Mutating a minibinder against an iron-containing alcohol dehydrogenase

The target is an iron-containing alcohol dehydrogenase from Duncaniella, possibly just one domain of it.

Target sequence: MLSYTPHGLSNAILLPSVMKFNRSANLRKYAEVTIACGAPVGKDDNETAQNGVDFICELSKTVGIPQKLSDLNIPQNAVDGMAKAAMEVQRLLKNNPREVTEQDARDIYNSLY

Starting binder sequence: MSELERFIKALELLAKYVDDPVVAYLAKNAADFLKEILEGGGEEGFPRALKEAVSSAYEEDAQ

Folding the sequences together gives this model.
């Protein structure tokens, strides 16, 4: 059985979790983007970067994006397959600001259940 | 500016300026999806179109 999910919708659901995973490894850039987006500037890059993640999360909720993969009726037992598939995108993963293991991918997907 | 337009703009800025390839990819695809829905039905139609996209998300692959 295959789950079908529009690429952009599932990516919108997943995006804040990946930002949370990467934020501390790239604080300066996240803070810069936060400021460019017009989100609150904190007292340092750490707080500003967190404000940017929170800003994305709040906008996602406000416009009505589902907050969980279960809201798309994707069963949690699909996580293992999704994590394995995510590890195949090595061109993107090798340039991620922190290492991403298959377990990290599972943890990120599981956080959305 | 509406909250939807604010979200799309934020996603576009994130995709353009963050040097995190995974985040940029996710943000670009999310922005493209939202813009496509917005173009199809405008701001008034967006909540309904989004709800329809959510309802159809668990369709089996046709093949």

All structures and outcomes here are computed predictions, and none has been tested by experiment.

1. The first mutant combines L13→I and F33→W. In the starting binder, L13 of helix 1 rests against target C37, and F33 of helix 2 lies on target G8 and L9. The mutant is predicted to bind more tightly and becomes the parent, the design on which further mutations are made. I13 now touches target A36 as well as C37, and W33 adds target I65 to the contacts of the old ring. Binder Y17 also meets target A36, while binder L4 and L50 lose target V63 and I65, respectively. The larger indole ring plausibly covers more nonpolar surface, but the two mutations arrive together and neither can claim the gain alone.

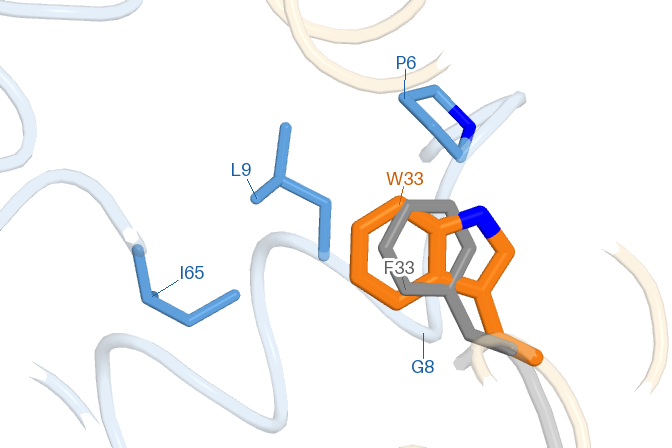
F33→W beside target P6, G8, L9 and I65, with the old side chain in gray, the new one in orange and the target's residues in blue. Dashes in these pictures mark polar contacts in a single prediction; the text follows the consensus of the predictions, so the two can differ.

2. Next comes L26→Q, in helix 2 of the binder, where the leucine contacts target N11, L14, L15 and V18. The calculation favors this mutant, so Q26 is carried forward. The glutamine stays against target N11, L15 and V18 but gives up L14. The site mixes nonpolar side chains with an asparagine, and a residue with a hydrocarbon stem and a polar tip may suit that mixture. No new hydrogen bond appears, however, so the contacts do not fully explain the gain.

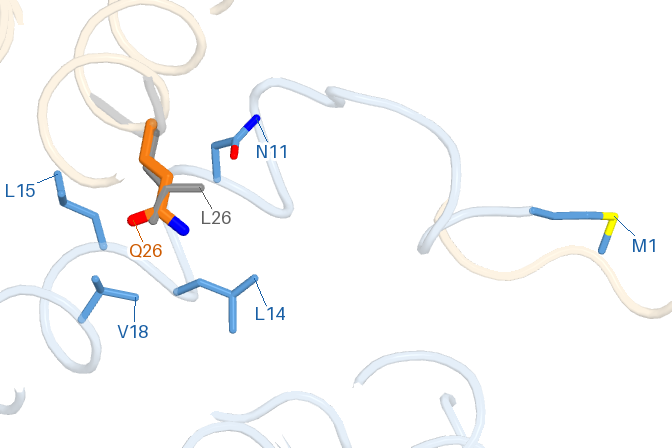
L26→Q with target N11, L14, L15 and V18.

3. L50→Y alters a residue in binder helix 3 that sits against target G64. The result is a poorer predicted binder, and the parent stands. The tyrosine contacts target L9 and P66 instead, while binder A57 loses target L72 and binder Y58 loses target P75. Making room for the ring probably shifts the end of the binder away from the target. New contacts at the mutated site can come at a price further along the chain.

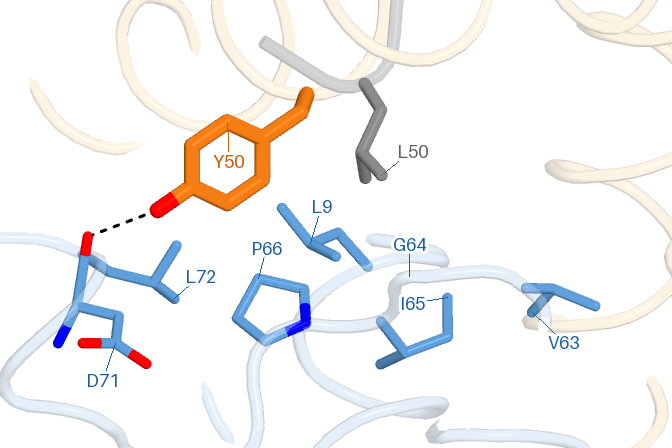
L50→Y with target L9, G64, I65, P66 and L72.

4. Two mutations in helix 2 are paired, Q26→I and A30→N. In the parent, Q26 touches target N11, L15 and V18, and A30 lies against target A12. By the model, this mutant is much less likely to bind, and it is discarded. I26 keeps the same neighbors, and N30 even forms hydrogen bonds to the backbone of target N11 and A12. Yet at the start of the helix, binder P21 and V22 both lose target L92, and V22 also loses target V18. A larger residue at 30, or a branched one at 26, may stop the helix from seating properly.

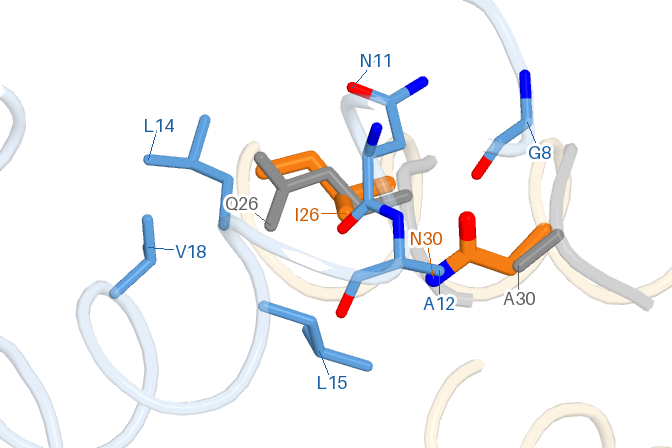
Q26→I and A30→N with target N11, A12, L15 and V18.

5. V23→I adds one carbon to a helix 2 side chain that nestles among target L15, V18 and M19. Binding is predicted to be weaker, so valine stays. The isoleucine touches target V18 and N22 but no longer L15 or M19. Nearby, binder D20 loses its hydrogen bond to target Y30, and binder P21 comes off target L92. The likely reading is that valine already fills this space, and that even a little more bulk disturbs the neighboring loop.

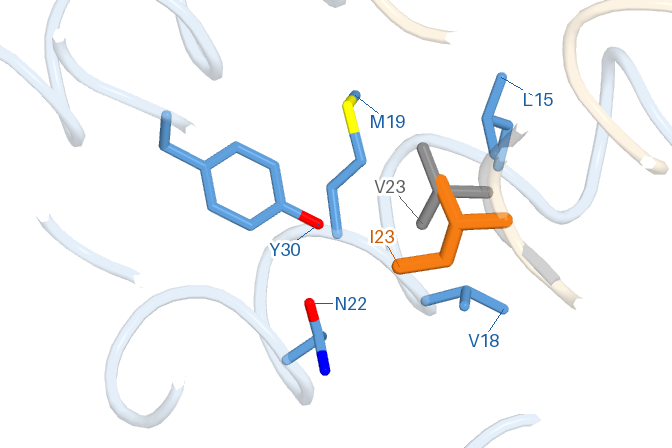
V23→I with target L15, V18, M19, N22 and Y30.

6. A30→Y replaces the helix 2 methyl group that faces target A12. The calculation strongly disfavors the mutant, and the parent is kept. Locally the tyrosine looks productive, contacting target A12, L15 and I65 and forming a hydrogen bond to target S60. Elsewhere, binder D19 loses its hydrogen bond to target N26, and binder P21 and V22 leave target L92 and V18, respectively. The ring probably acts as a wedge between the proteins. Mutant 4 also enlarges position 30 and loosens the same end of the helix, which suggests that this position needs to be small.

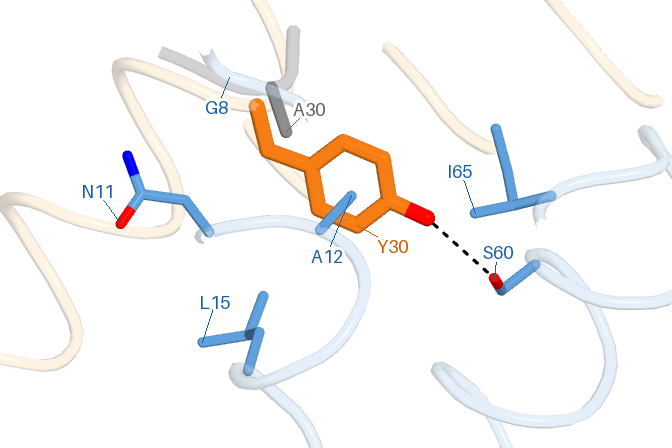
A30→Y with target A12, L15, S60 and I65.

7. D61→P falls in the loop at the binder's C terminus, where the aspartate has no lasting contact with the target. Predicted binding is essentially unchanged, and the mutation is not adopted. The proline makes no lasting contact either. Removing a charge and stiffening the backbone seem to matter little in a tail outside the interface.

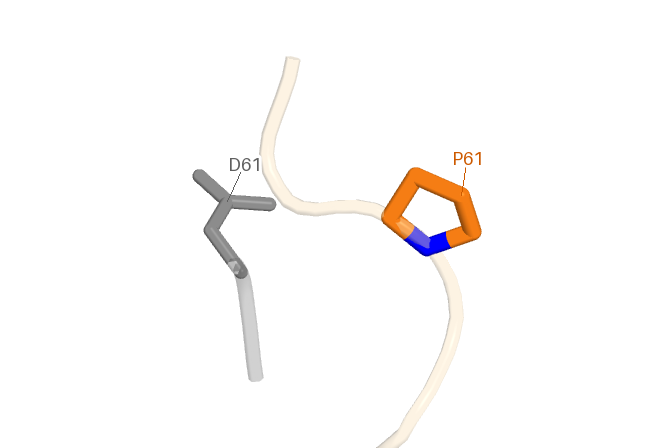
D61→P, with the old binder laid onto the new pose and no target residue near enough to be drawn.

8. This mutant carries L14→A and P21→Q. Binder L14, in helix 1, contacts target L15, M19 and V33, while binder P21 opens helix 2 against target L92 and N95. The pair is inferior by the score and is dropped. A14 only grazes target V33 and I56, and Q21 hardly reaches target L93 and K94. Binder D20 also loses its hydrogen bond to target Y30. Alanine presumably leaves a nonpolar hollow unfilled, and glutamine lacks the rigid ring that suits proline to the first turn of a helix. Either could account for the decline.

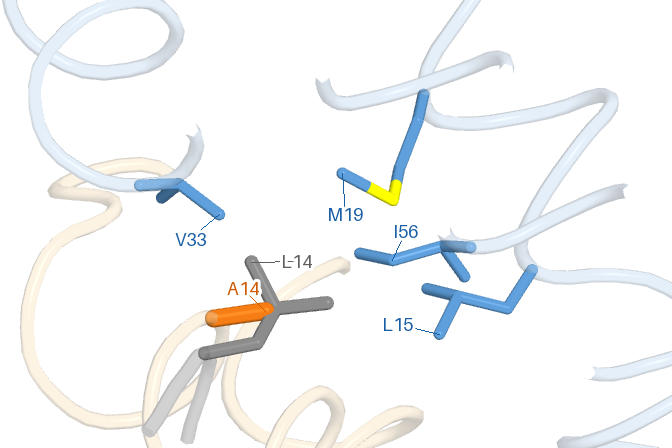
L14→A with target L15, M19, V33 and I56.

9. R6→S and L14→V both lie in binder helix 1. R6 only brushes target L59 in the parent, whereas L14 is set against target L15, M19 and V33. The mutant is predicted to bind more weakly, and neither mutation is kept. S6 is as marginal as the arginine was. V14 holds on to target M19 and finds I56, but loses L15 and V33. As in mutant 8, a shorter side chain at 14 accompanies a poorer prediction. Leucine's reach probably matters, although both tests include a second mutation.

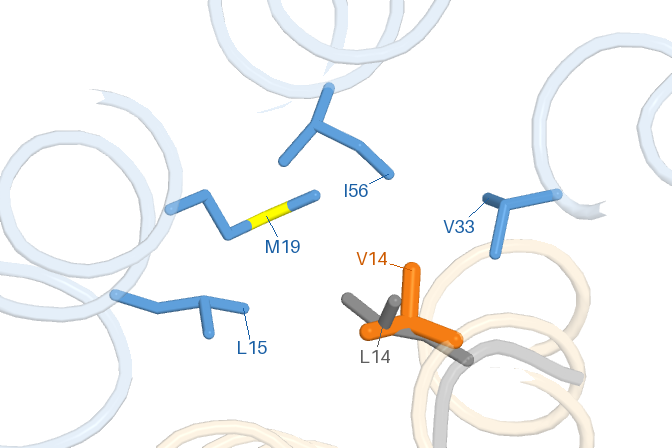
L14→V with target L15, M19, V33 and I56.

10. F7→I changes the helix 1 ring that lies across target L59, S60 and V63. The model finds this mutant less likely to bind, so phenylalanine remains. Isoleucine touches the same target residues, though binder W33 loses target I65. The contacts say little about the cause. A flat aromatic ring may simply cover this stretch of target helix better than a smaller, branched side chain does.

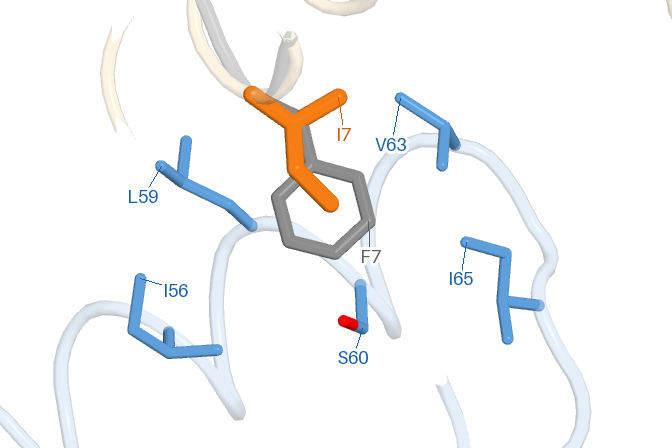
F7→I with target L59, S60, V63 and I65.

11. F7→M is combined with A27→E. Binder F7 rests on target L59, S60 and V63, and A27, in helix 2, is at the very edge of contact with target L15. This is a far poorer predicted binder, and it is set aside. M7 keeps the ring's partners and adds target I65, while E27 presses against target L15. Binder D19 loses both its hydrogen bond to target N26 and its contact with target K29. Forcing a carboxylate against a leucine is a plausible cause, since a charge is costly to bury, but the loss of the ring at 7 may contribute too.

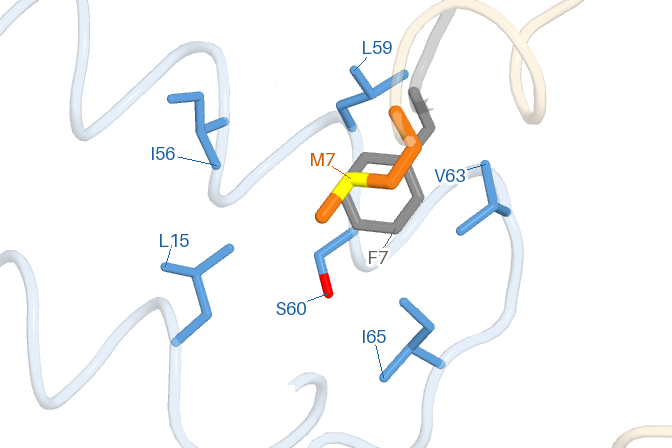
F7→M with target L15, L59, S60, V63 and I65.

12. The mutations here are L11→F and A57→V. Binder L11, in helix 1, scarcely meets target L15, and A57, in the loop after helix 3, touches target L72. The mutant is far inferior by the score, leaving the parent in place. Both new residues gain neighbors: F11 contacts target A12, L15 and I56, and V57 contacts target H7, L72 and I74. Meanwhile binder L14 and Q26 both lose target L15. The phenylalanine may be crowding them off that residue, though the valine's share of the effect is unknown.

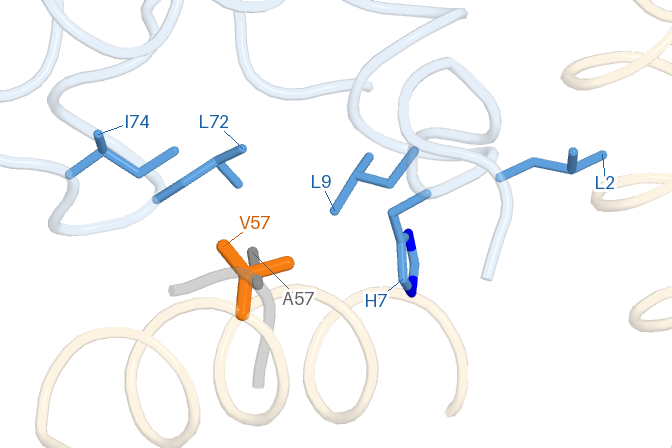
A57→V with target H7, L9, L72 and I74.

13. V18→I and D20→E each add a carbon in the loop between binder helices 1 and 2. V18 leans on target Y30. D20 forms hydrogen bonds to target N22, N26 and Y30 and also touches target P97. The mutant is favored by the calculation and becomes the new parent. I18 and E20 have the same partners as their predecessors, so the contacts leave the gain unexplained. Isoleucine might cover the tyrosine more fully, or the longer glutamate might make its hydrogen bonds with less strain.

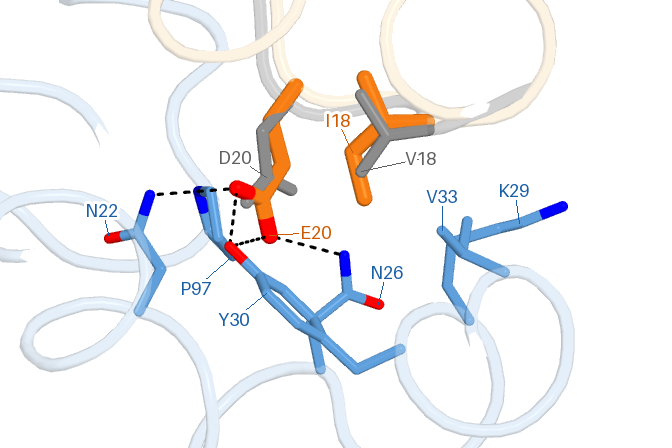
D20→E and V18→I with target N22, N26, Y30 and P97.

14. F7→Y adds a hydroxyl to the helix 1 ring, which in the current parent contacts target L59, S60, V63 and I65. The mutant is predicted to bind about as tightly as the parent and is not carried forward. Tyrosine keeps all these contacts and forms no new hydrogen bond. Set beside mutants 10 and 11, this suggests that the aromatic ring is what counts, and the hydroxyl is merely tolerated.

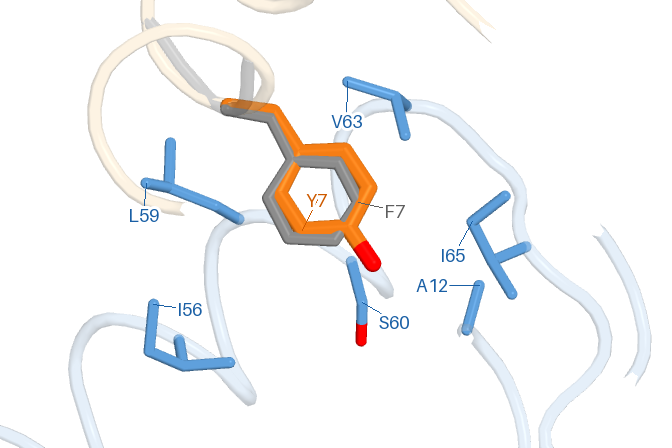
F7→Y with target L59, S60, V63 and I65.

15. F7→Y returns, now with E60→Y. Binder F7 lies on target L59, S60, V63 and I65, while E60, in the C-terminal loop, has no persistent partner on the target. The calculation shows no real preference, and the parent is retained. Y7 behaves as before, Y60 just skims target L2, and binder V54 loses target L72. Comparison with mutant 14 indicates that the extra tyrosine adds little, in keeping with the indifference of the tail in mutant 7.

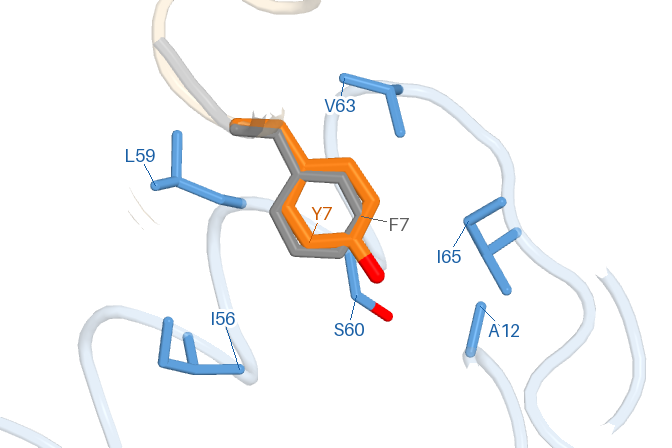
F7→Y, in the mutant that also carries E60→Y, with target L59, S60, V63 and I65.

16. Y25→L and Q26→K change adjacent residues of binder helix 2. Y25 contacts target L92, and Q26 contacts target N11, L15 and V18. The pair is level with the parent by the score and is not kept. L25 nearly loses target L92. K26 retains the glutamine's partners, picks up target L14 and forms a hydrogen bond to target N11. Lysine fits the idea of a hydrocarbon stem with a polar tip, although a gain at 26 could be hiding a loss at 25.

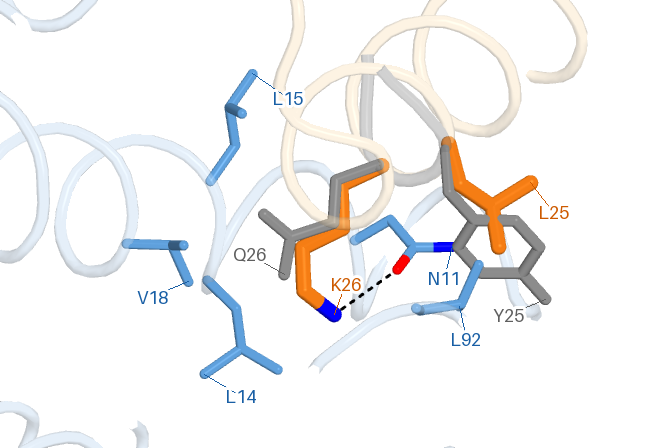
Q26→K and Y25→L with target N11, L14, L15, V18 and L92.

17. E20→G is paired with Q26→R. In the binder's loop, E20 makes hydrogen bonds to target N22, N26 and Y30, and in helix 2, Q26 sits on target N11, L15 and V18. Weaker binding is predicted, so the parent stands. Glycine has no side chain to make those bonds and only grazes target N95 and P97. R26 forms a hydrogen bond to target N11 and touches target L14, but leaves L15 and V18. The missing carboxylate is a likely cause, though arginine may also fit its site less well than glutamine.

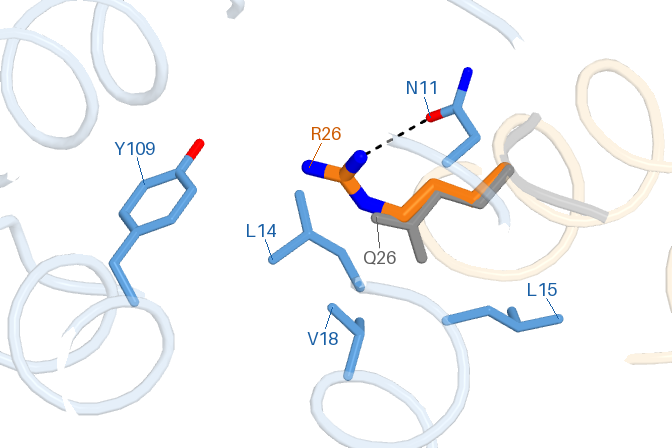
Q26→R with target N11, L14, L15 and V18.

18. V22→I enlarges a residue near the start of binder helix 2 that touches target L92. By the model, the mutant is about as likely to bind as the parent, and valine is retained. The isoleucine reaches target V18, L93 and N96 in addition to L92. There seems to be room for an extra carbon here, unlike at position 23, but the added contacts bring no clear benefit.

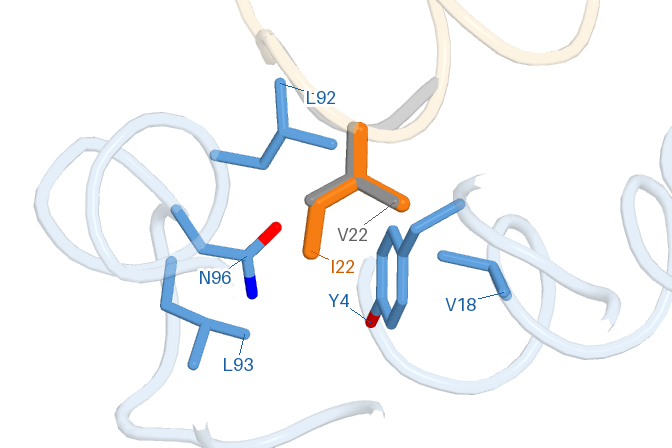
V22→I with target V18, L92, L93 and N96.

The best design overall is mutant 13, which carries L13→I, V18→I, D20→E, L26→Q and F33→W. It is a far better predicted binder than the starting design, and the model is confident in its interface.

Final binder sequence: MSELERFIKALEILAKYIDEPVVAYQAKNAADWLKEILEGGGEEGFPRALKEAVSSAYEEDAQ

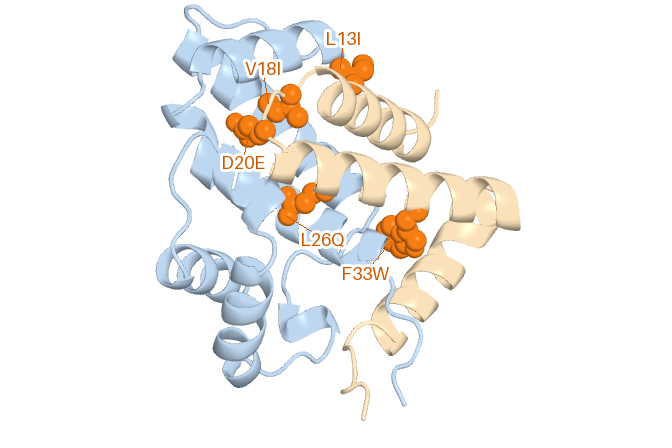
The whole final complex, with the target in pale blue, the binder in pale orange and the side chains that differ from the start as orange spheres.

Against this target, the predictions favor a closely fitted nonpolar face with a polar anchor at one end. In binder helix 1, they favor an aromatic ring at 7, over target L59, S60, V63 and I65, and probably the full length of leucine at 14, against target L15, M19 and V33. In the loop, the preferred designs keep an acidic side chain at 20, hydrogen bonded to target N22, N26 and Y30, with binder D19 bonded to target N26. In helix 2, the predictions favor valine at 23, a small residue at 30, and glutamine or perhaps lysine at 26, beside target N11. I13 with W33, and I18 with E20, are favored as pairs, and their separate contributions are unknown.

The predictions argue against added bulk at binder positions 23, 30 and 50. Less certainly, because these mutations come in pairs, they argue against a charge at 27, a shorter residue at 14, removal of the side chain at 20, and larger residues at 11 and 57 together. Changes at 60 and 61 in the tail make little difference. Above all, the favored designs keep the loop and the start of helix 2 seated on target N26, Y30 and L92, since extra contacts that disturb this region tend to come with weaker predicted binding.